User: Which surface of this target, a TIGR02450 family Trp-rich protein from Gammaproteobacteria, does the nanobody cover?

Target: MSQIEPSAAGCPPNRFNPRKLRLSKWTARQPRNREKHFLVVELLEDEAGNLLAVELQAVYSGRSQCLDWRELRDGARWRMGWH

Starting nanobody: QVQLVESGGGLVQPGGSLRLSCVASGFNESGIIFSMYGWFRQAPGKEREGLSRISTGSGGTTSYSDSVKGRFTISRDNAKNTVYLQMNSLKPEDTAVYYCARNVIDRRTRKAYDYWGQGTQVTVSS

Backbone model:
């Protein structure tokens, strides 16, 4: 499943090395619940060792969620860095 | 008991449509922090090919292989623990056994586990 590429969202995708996502900083373009800034706190792999998901932690609340790492490619939803 | 059960396969003429369903049962959903469903197929004499996937989460991120993009649509109904594959504009080349798969990440172990259905036959022929 990790081998199937996500659909483009119509905005330029974010470019990054997925293996270097740990501790990267992200900004939600449509913040919810005052959660705008996020940190990737963990990389989660499938049984074959392929990257499957990241644990994304909101700076404001400390709340974590697990997200398909390819969702971070969507420039309409995410921006690299804290802005 | 944990299982994935595909249905909706069968015989269809070229240009026709089918909708496959995959029902997930027996999973401890409250113990899952992430999951992803995928559709795969395997034709005789060929390697298994990934077709589409959908992750859990807001918006349900989807992706498609080039061979089915524009013709196939993956969707899910969380209330029914069911994932669908809408297949339109079917071609003889789409003849295969279609499989549903699920990755889950367990809350306690924080490891991914893979589950597979037994498959449903789709045959596209005149």
């Amino acid at each position: 499943m990790s081998q199937i590429e996500p659909s483009a969202a119509g905005c330029p995708p974010n470019r990054f090395n997925p293996r270097k996502l740990r501790l990267s900083k992200w900004t939600a373009r449509q913040p919810r619940n005052r959660e705008k800034h996020f940190l990737v706190v963990e990389l989660l792999e499938d049984e074959a060792g392929n990257l499957l998901a990241v644990e994304l932690q909101a700076v404001y609340s400390g709340r974590s969620q697990c997200l398909d790492w390819r969702e971070l490619r969507d420039g309409a939803r995410w921006r690299m860095g804290w802005h | 008991q944990v299982q994935l059960v595909e249905s909706g396969g069968g015989l269809v003429q070229p240009g026709g449509s089918l909708r496959l369903s995959c029902v997930a049962s027996g999973f401890n959903e409250s113990g899952i922090i992430f999951s992803m469903y995928g559709w795969f197929r395997q034709a005789p004499g060929k390697e298994r090919e990934g077709l589409s996937r959908i992750s859990t989460g807001s918006g349900g991120t989807t992706s498609y292989s080039d061979s089915v993009k524009g013709r196939f649509t993956i969707s899910r109904d969380n209330a029914k623990n069911t994932v669908y594959l809408q297949m339109n504009s079917l071609k003889p080349e789409d003849t295969a056994v279609y499989y549903c798969a699920r990755n889950v990440i367990d809350r306690r172990t924080r490891k991914a586990y893979d589950y597979w259905g037994q498959g449903t036959q789709v045959t596209v022929s005149s």

Advisor: It covers a patch of strands around target L44, L52, A53, C66 and L67, bordered by acidic D46, E47, E55 and D68, and extends to helical R70 and E71 and the N-terminus. Binder F34 and I105 rest on the nonpolar patch, while binder R53 and R110 form salt bridges with target D68 and E55, respectively. Numbering is sequential along each chain, not an antibody scheme. All structures and outcomes here are computed, so experiments might show something different.

User: What happens with G to V at position 38 and R to K at position 102 of the binder?

Advisor: Predicted binding is about the same, so the start remains the running best. Both original residues only graze target M1. The mutant adopts a different pose, with V38 brushing target R63 and S64 and K102 finding no lasting partner.

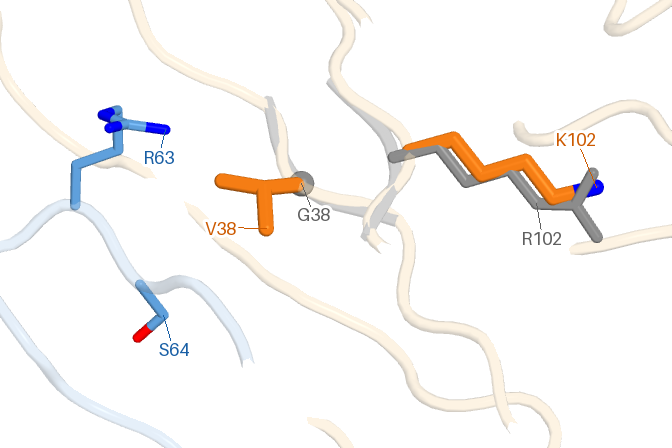
G to V at position 38 and R to K at position 102 near target R63 and S64, with the old binder laid onto the new pose, old side chains gray, new ones orange and target residues blue. Here and below, any dashes link polar atoms that lie close in one sampled model; the text counts only contacts that most of the models share.

User: And S to R at position 58 with Y to W at position 113?

Advisor: This mutant is predicted to bind worse. Binder S58 lightly touches target E71 and R77, as Y113 does target E47. With the larger pair, the nanobody cannot be placed reliably, so contacts cannot explain the loss.

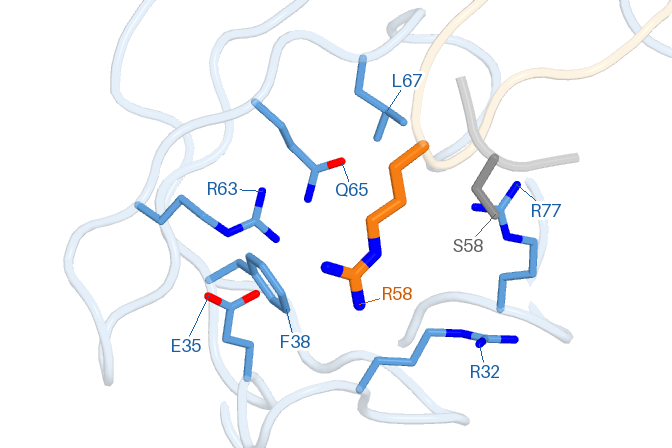
S to R at position 58, laid onto the earlier pose, with target residues including R32 and R77.

User: What about Y to F at position 37 with G to S at position 38?

Advisor: Predicted binding hardly changes, and neither is kept. These CDR1 positions give up faint contact with target M1, and binder R53 loses its bridge to target D68 as the pose shifts, without an evident net cost.

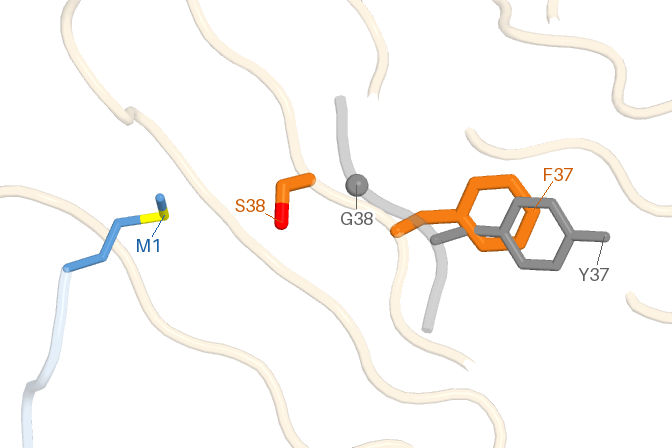
Y to F at position 37 and G to S at position 38, with target M1.

User: What does G to V at position 59 do?

Advisor: It is predicted to improve binding, making this mutant the running best. Glycine has no steady contact from this CDR2 position, whereas valine lies against target R77. The added packing plausibly accounts for the gain, although the pose also moves and binder R53 loses its bridge to target D68.

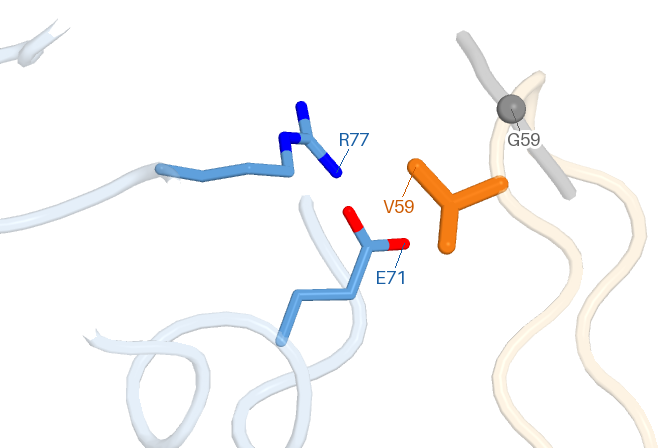
G to V at position 59, with target E71 and R77.

User: How about S to E at position 58 with D to T at position 114?

Advisor: The pair is predicted to bind better and is carried forward. Binder D114 sits near the like-charged target E47, while neutral T114 hydrogen bonds to it. Binder E58 just reaches target R32, where serine has no stable contact. Relieved repulsion and new attraction could both contribute.

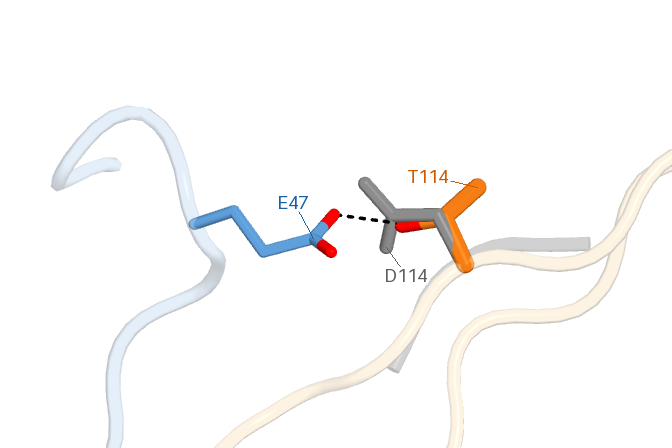
D to T at position 114, with target E47.

User: What follows from M to E at position 36 and T to V at position 61?

Advisor: Together they are predicted to improve binding greatly, and both join the running best. Binder T61 only skims target D68, R70 and E71; valine, similar in shape but nonpolar, settles against them. Position 36 trades light contact with target L52 and D68 for light contact with L52 and R70. In the shifted pose, binder R53 regains its bridge to target D68, while N103 eases off target L52. This mutant cannot apportion the credit.

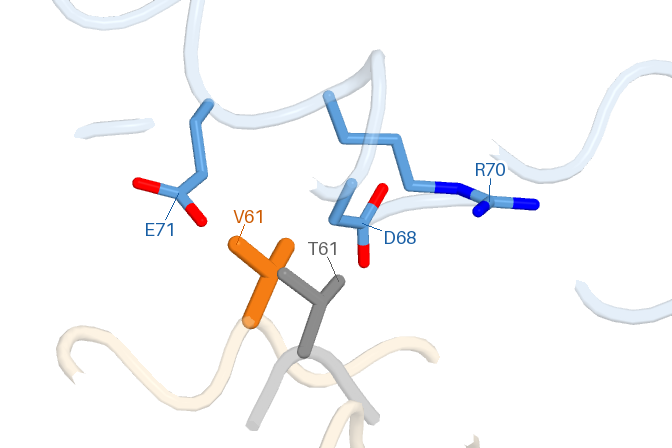
T to V at position 61, with target D68, R70 and E71.

User: And E to M at position 36 with V to G at position 59?

Advisor: That mutant is predicted to bind far worse. Binder M36 and N103 sit more closely against target L52, but glycine retains little of valine's contact with target E71 and R77. The lost packing, the lost glutamate or both may be responsible.

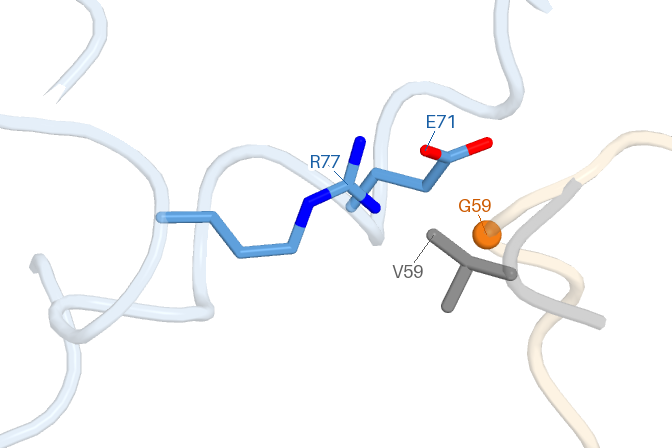
V to G at position 59, with target E71 and R77.

User: What about I to W at position 105?

Advisor: It is predicted to impair binding severely. Isoleucine in CDR3 spans target L44 and L52, while tryptophan keeps only L44. The bulky ring probably fits this patch poorly. The pose shifts, and new contacts from binder E36 to target L52 and binder T114 to target E47 do not compensate.

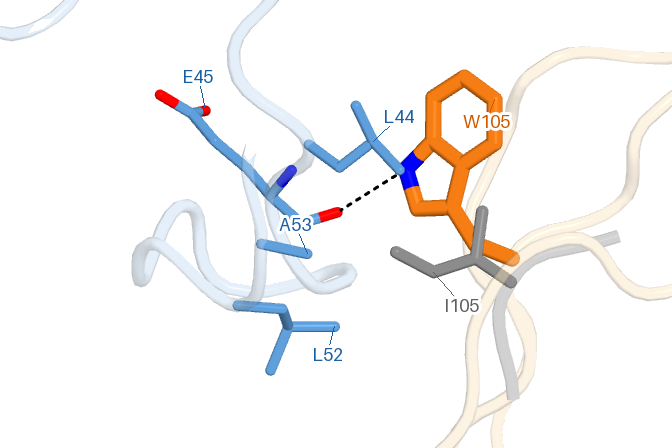
I to W at position 105, with target L44, E45, L52 and A53.

User: How does V to S at position 59 fare with N to T at position 103?

Advisor: Predicted binding stays level, and the running best stands. Valine leans on target E71 and R77; serine, in a shifted pose, hydrogen bonds to both and still rests on E71. Polar bonds may therefore stand in for some packing. Either residue at binder position 103 merely grazes target L52.

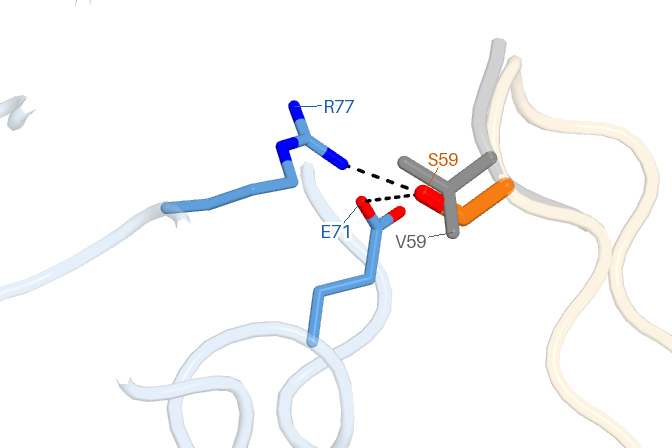
V to S at position 59, with target E71 and R77.

User: And N to T at position 103 with A to L at position 112?

Advisor: This combination is predicted to bind worse. Leucine contacts target D46 as alanine does, but position 103 loses its faint touch on target L52. The pose moves, loosening binder R53, V61 and I105 from target R70, E71 and L52, respectively. Those losses seem to outweigh a new salt bridge from binder E58 to target R77.

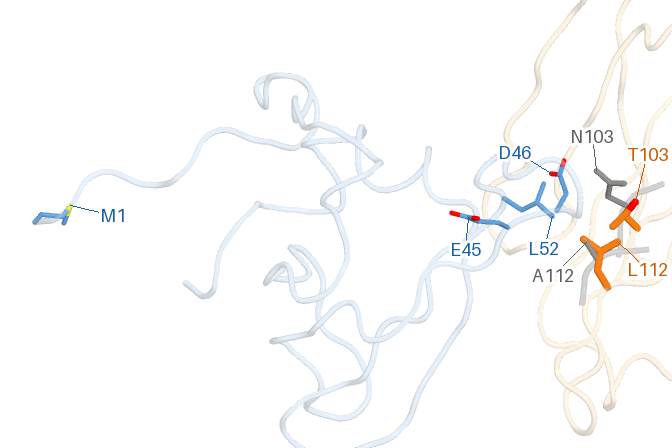
N to T at position 103 and A to L at position 112, with target M1, E45, D46 and L52.

User: What does E to G at position 36 do alone?

Advisor: It is predicted to impair binding greatly. Binder E36 only brushes target L52 and R70, and glycine makes no steady contact, so direct contacts explain little. The glutamate may help orient the nanobody: without it, binder S55 loses its hydrogen bond to target D68 and R53 its packing against target R70, even as CDR3 gains contacts with target L52 and E47.

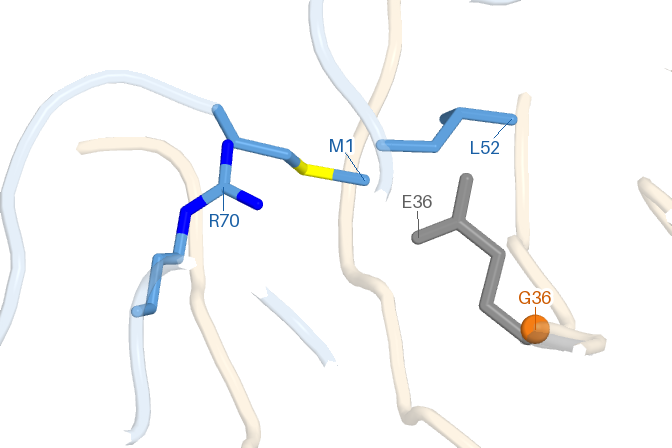
E to G at position 36, with target M1, L52 and R70.

User: And T to I at position 62?

Advisor: Predicted binding is essentially unchanged, so threonine stays. Neither side chain engages the target consistently, and binder F34 slips off target L67 at little apparent cost.

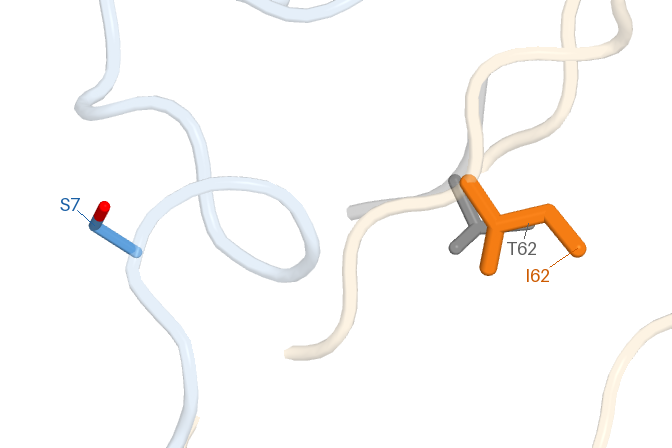
T to I at position 62, with target S7.

User: What about F to Y at position 34 with R to M at position 53?

Advisor: The mutant is predicted to bind far worse. Tyrosine preserves phenylalanine's packing and adds a hydrogen bond to target D68. Methionine still lies against target R70 but cannot replace arginine's salt bridge to D68. As the pose shifts, that aspartate also loses binder S55 and comes near the like-charged binder E36. Disruption around target D68 is a likely cause, though neither substitution is isolated.

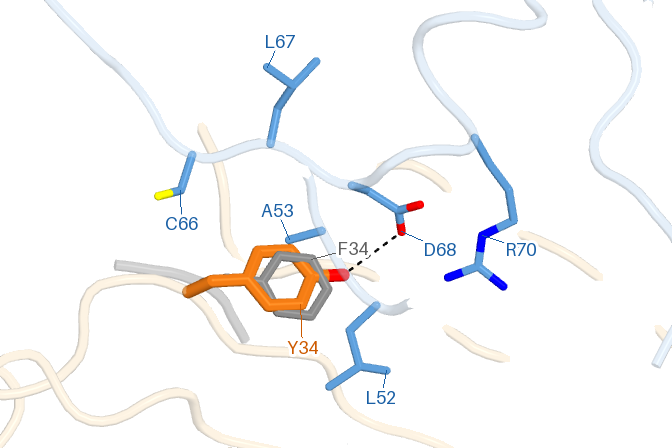
F to Y at position 34, with target residues including L52, A53, L67 and D68.

User: How does A to E at position 112 fare?

Advisor: It is predicted to impair binding. Glutamate keeps alanine's contact with target D46 and hydrogen bonds to the backbone of target E47, but brings a negative charge close to that residue's own. Its bulk and charge probably cost more than the bond returns. Binder F34 also loses contact with target L67.

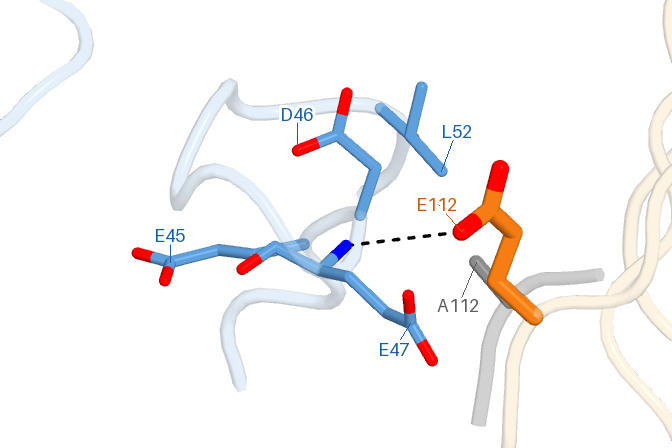
A to E at position 112, with target E45, D46, E47 and L52.

User: And T to S at position 62 with N to T at position 103?

Advisor: This mutant is predicted to bind better and becomes the running best. The pose shifts, yet position 62 still has no steady partner and position 103 still only skims target L52. The contacts leave the gain unexplained.

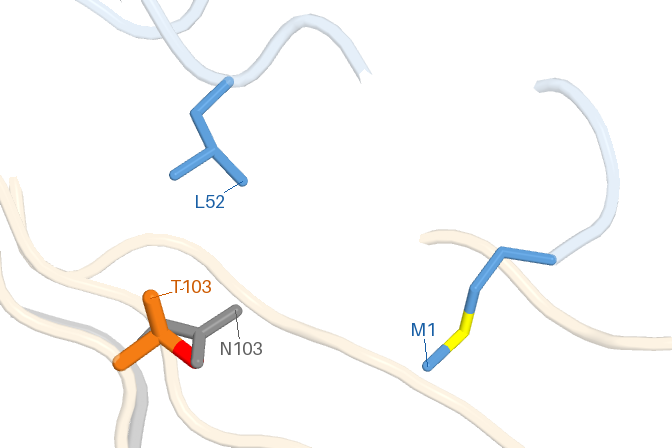
N to T at position 103, with target M1 and L52.

User: What does S to D at position 62 do?

Advisor: Worse binding is predicted. Neither residue holds a target contact, though binder R53 stops resting against target R70. Since serine, threonine and isoleucine all appear tolerated here, an indirect effect of the charge is possible.

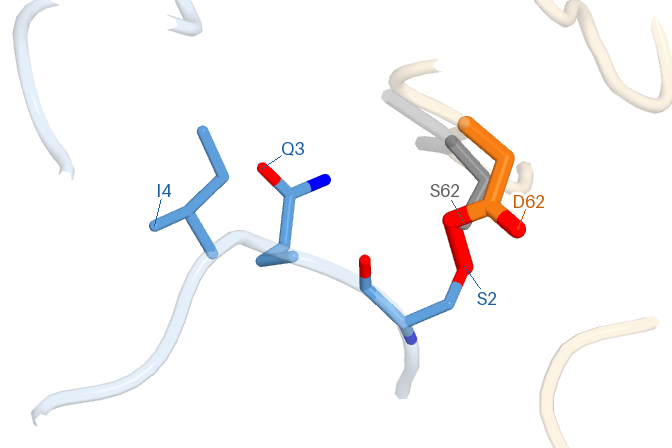
S to D at position 62, with target S2, Q3 and I4.

User: What about A to H at position 112?

Advisor: Histidine is predicted to impair binding sharply. Alanine contacts only target D46, while histidine also reaches target E47 and L52 and hydrogen bonds to the E47 backbone. Those additions do not explain the loss, but the leucine and glutamate mutants likewise suggest that a larger side chain fits poorly here.

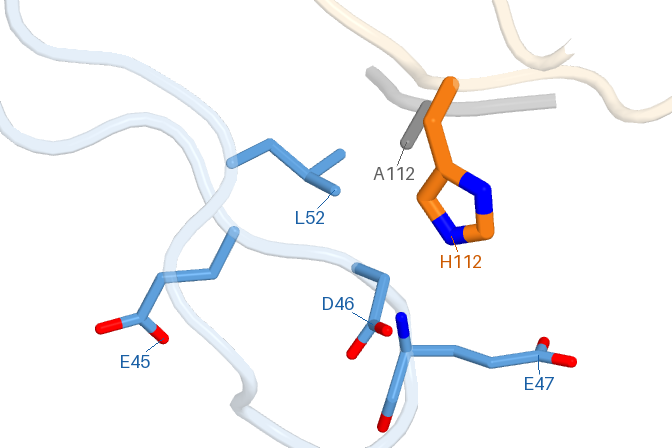
A to H at position 112, with target E45, D46, E47 and L52.

User: And F to S at position 34 with S to Y at position 55?

Advisor: The pair is predicted to bind far worse. In the running best, F34 covers target L52, A53, L67 and D68, and S55 hydrogen bonds to that same D68. No dependable pose emerges for the mutant, so lost aromatic packing and crowding by tyrosine are only possible explanations.

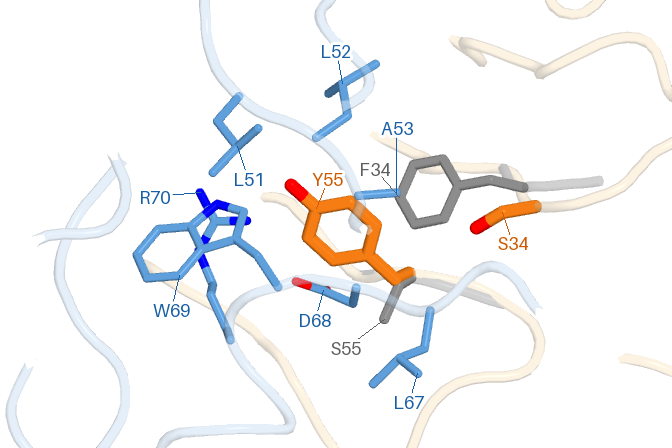
F to S at position 34 and S to Y at position 55, laid onto the earlier pose, with target residues including L52, A53, L67 and D68.

User: What happens with S to R at position 55?

Advisor: This substitution is predicted to impair binding heavily. Serine fits closely against target D68 and hydrogen bonds to it, whereas the arginine mutant's placement is uncertain. Arginine complements aspartate in charge, but, like tyrosine, it may be too large for this spot.

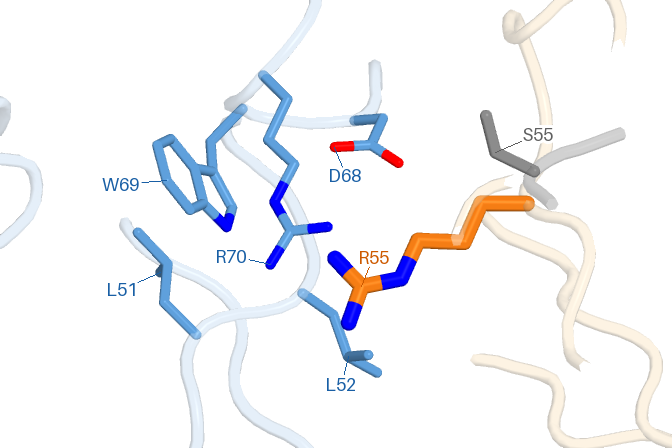
S to R at position 55, with target L51, L52, D68, W69 and R70.

User: Which design ranks best overall, and what does this target want from a binder?

Advisor: The best carries E36, E58, V59, V61, S62, T103 and T114. It is predicted to bind far better than the start, with a confidently modelled interface.

Best design: QVQLVESGGGLVQPGGSLRLSCVASGFNESGIIFSEYGWFRQAPGKEREGLSRISTGEVGVSSYSDSVKGRFTISRDNAKNTVYLQMNSLKPEDTAVYYCARTVIDRRTRKAYTYWGQGTQVTVSS

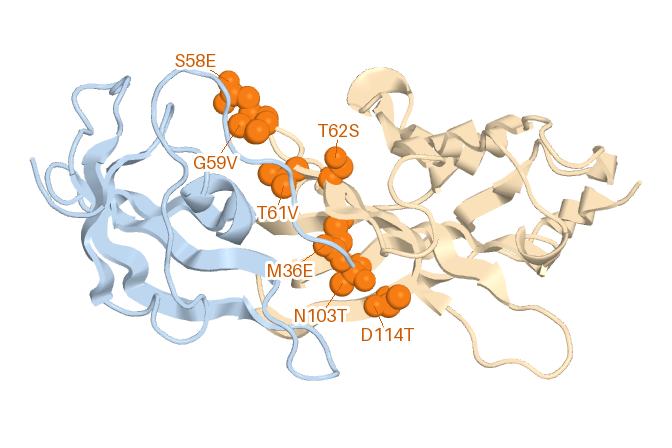
The whole final complex, with the target pale blue, the binder pale orange and side chains that differ from the start as orange spheres.

The predictions favor nonpolar cover for the target's strands: binder I33 on target C66, aromatic F34 across target L52, A53 and L67, and aliphatic I105 over target L44 and L52. Beside this patch, they favor pairing target D68 with a small hydrogen bond donor, binder S55, and a positive charge, binder R53. The evidence for F34 and R53 comes only from contacts and paired substitutions.

Around the target's helix and R77, compact valines at binder positions 59 and 61 are favored, though serine may serve at 59. At the charged rim, binder E58 pairs with target R32, binder R110 with target E55, and neutral binder T114 hydrogen bonds to target E47. Glutamate is preferred at binder position 36 despite its sparse contacts, and position 112 does best as alanine.

The predictions argue against bulky residues at binder positions 55 and 112, tryptophan at 105, glycine at 36 or 59, aspartate at 62, and acidic side chains beside target E47.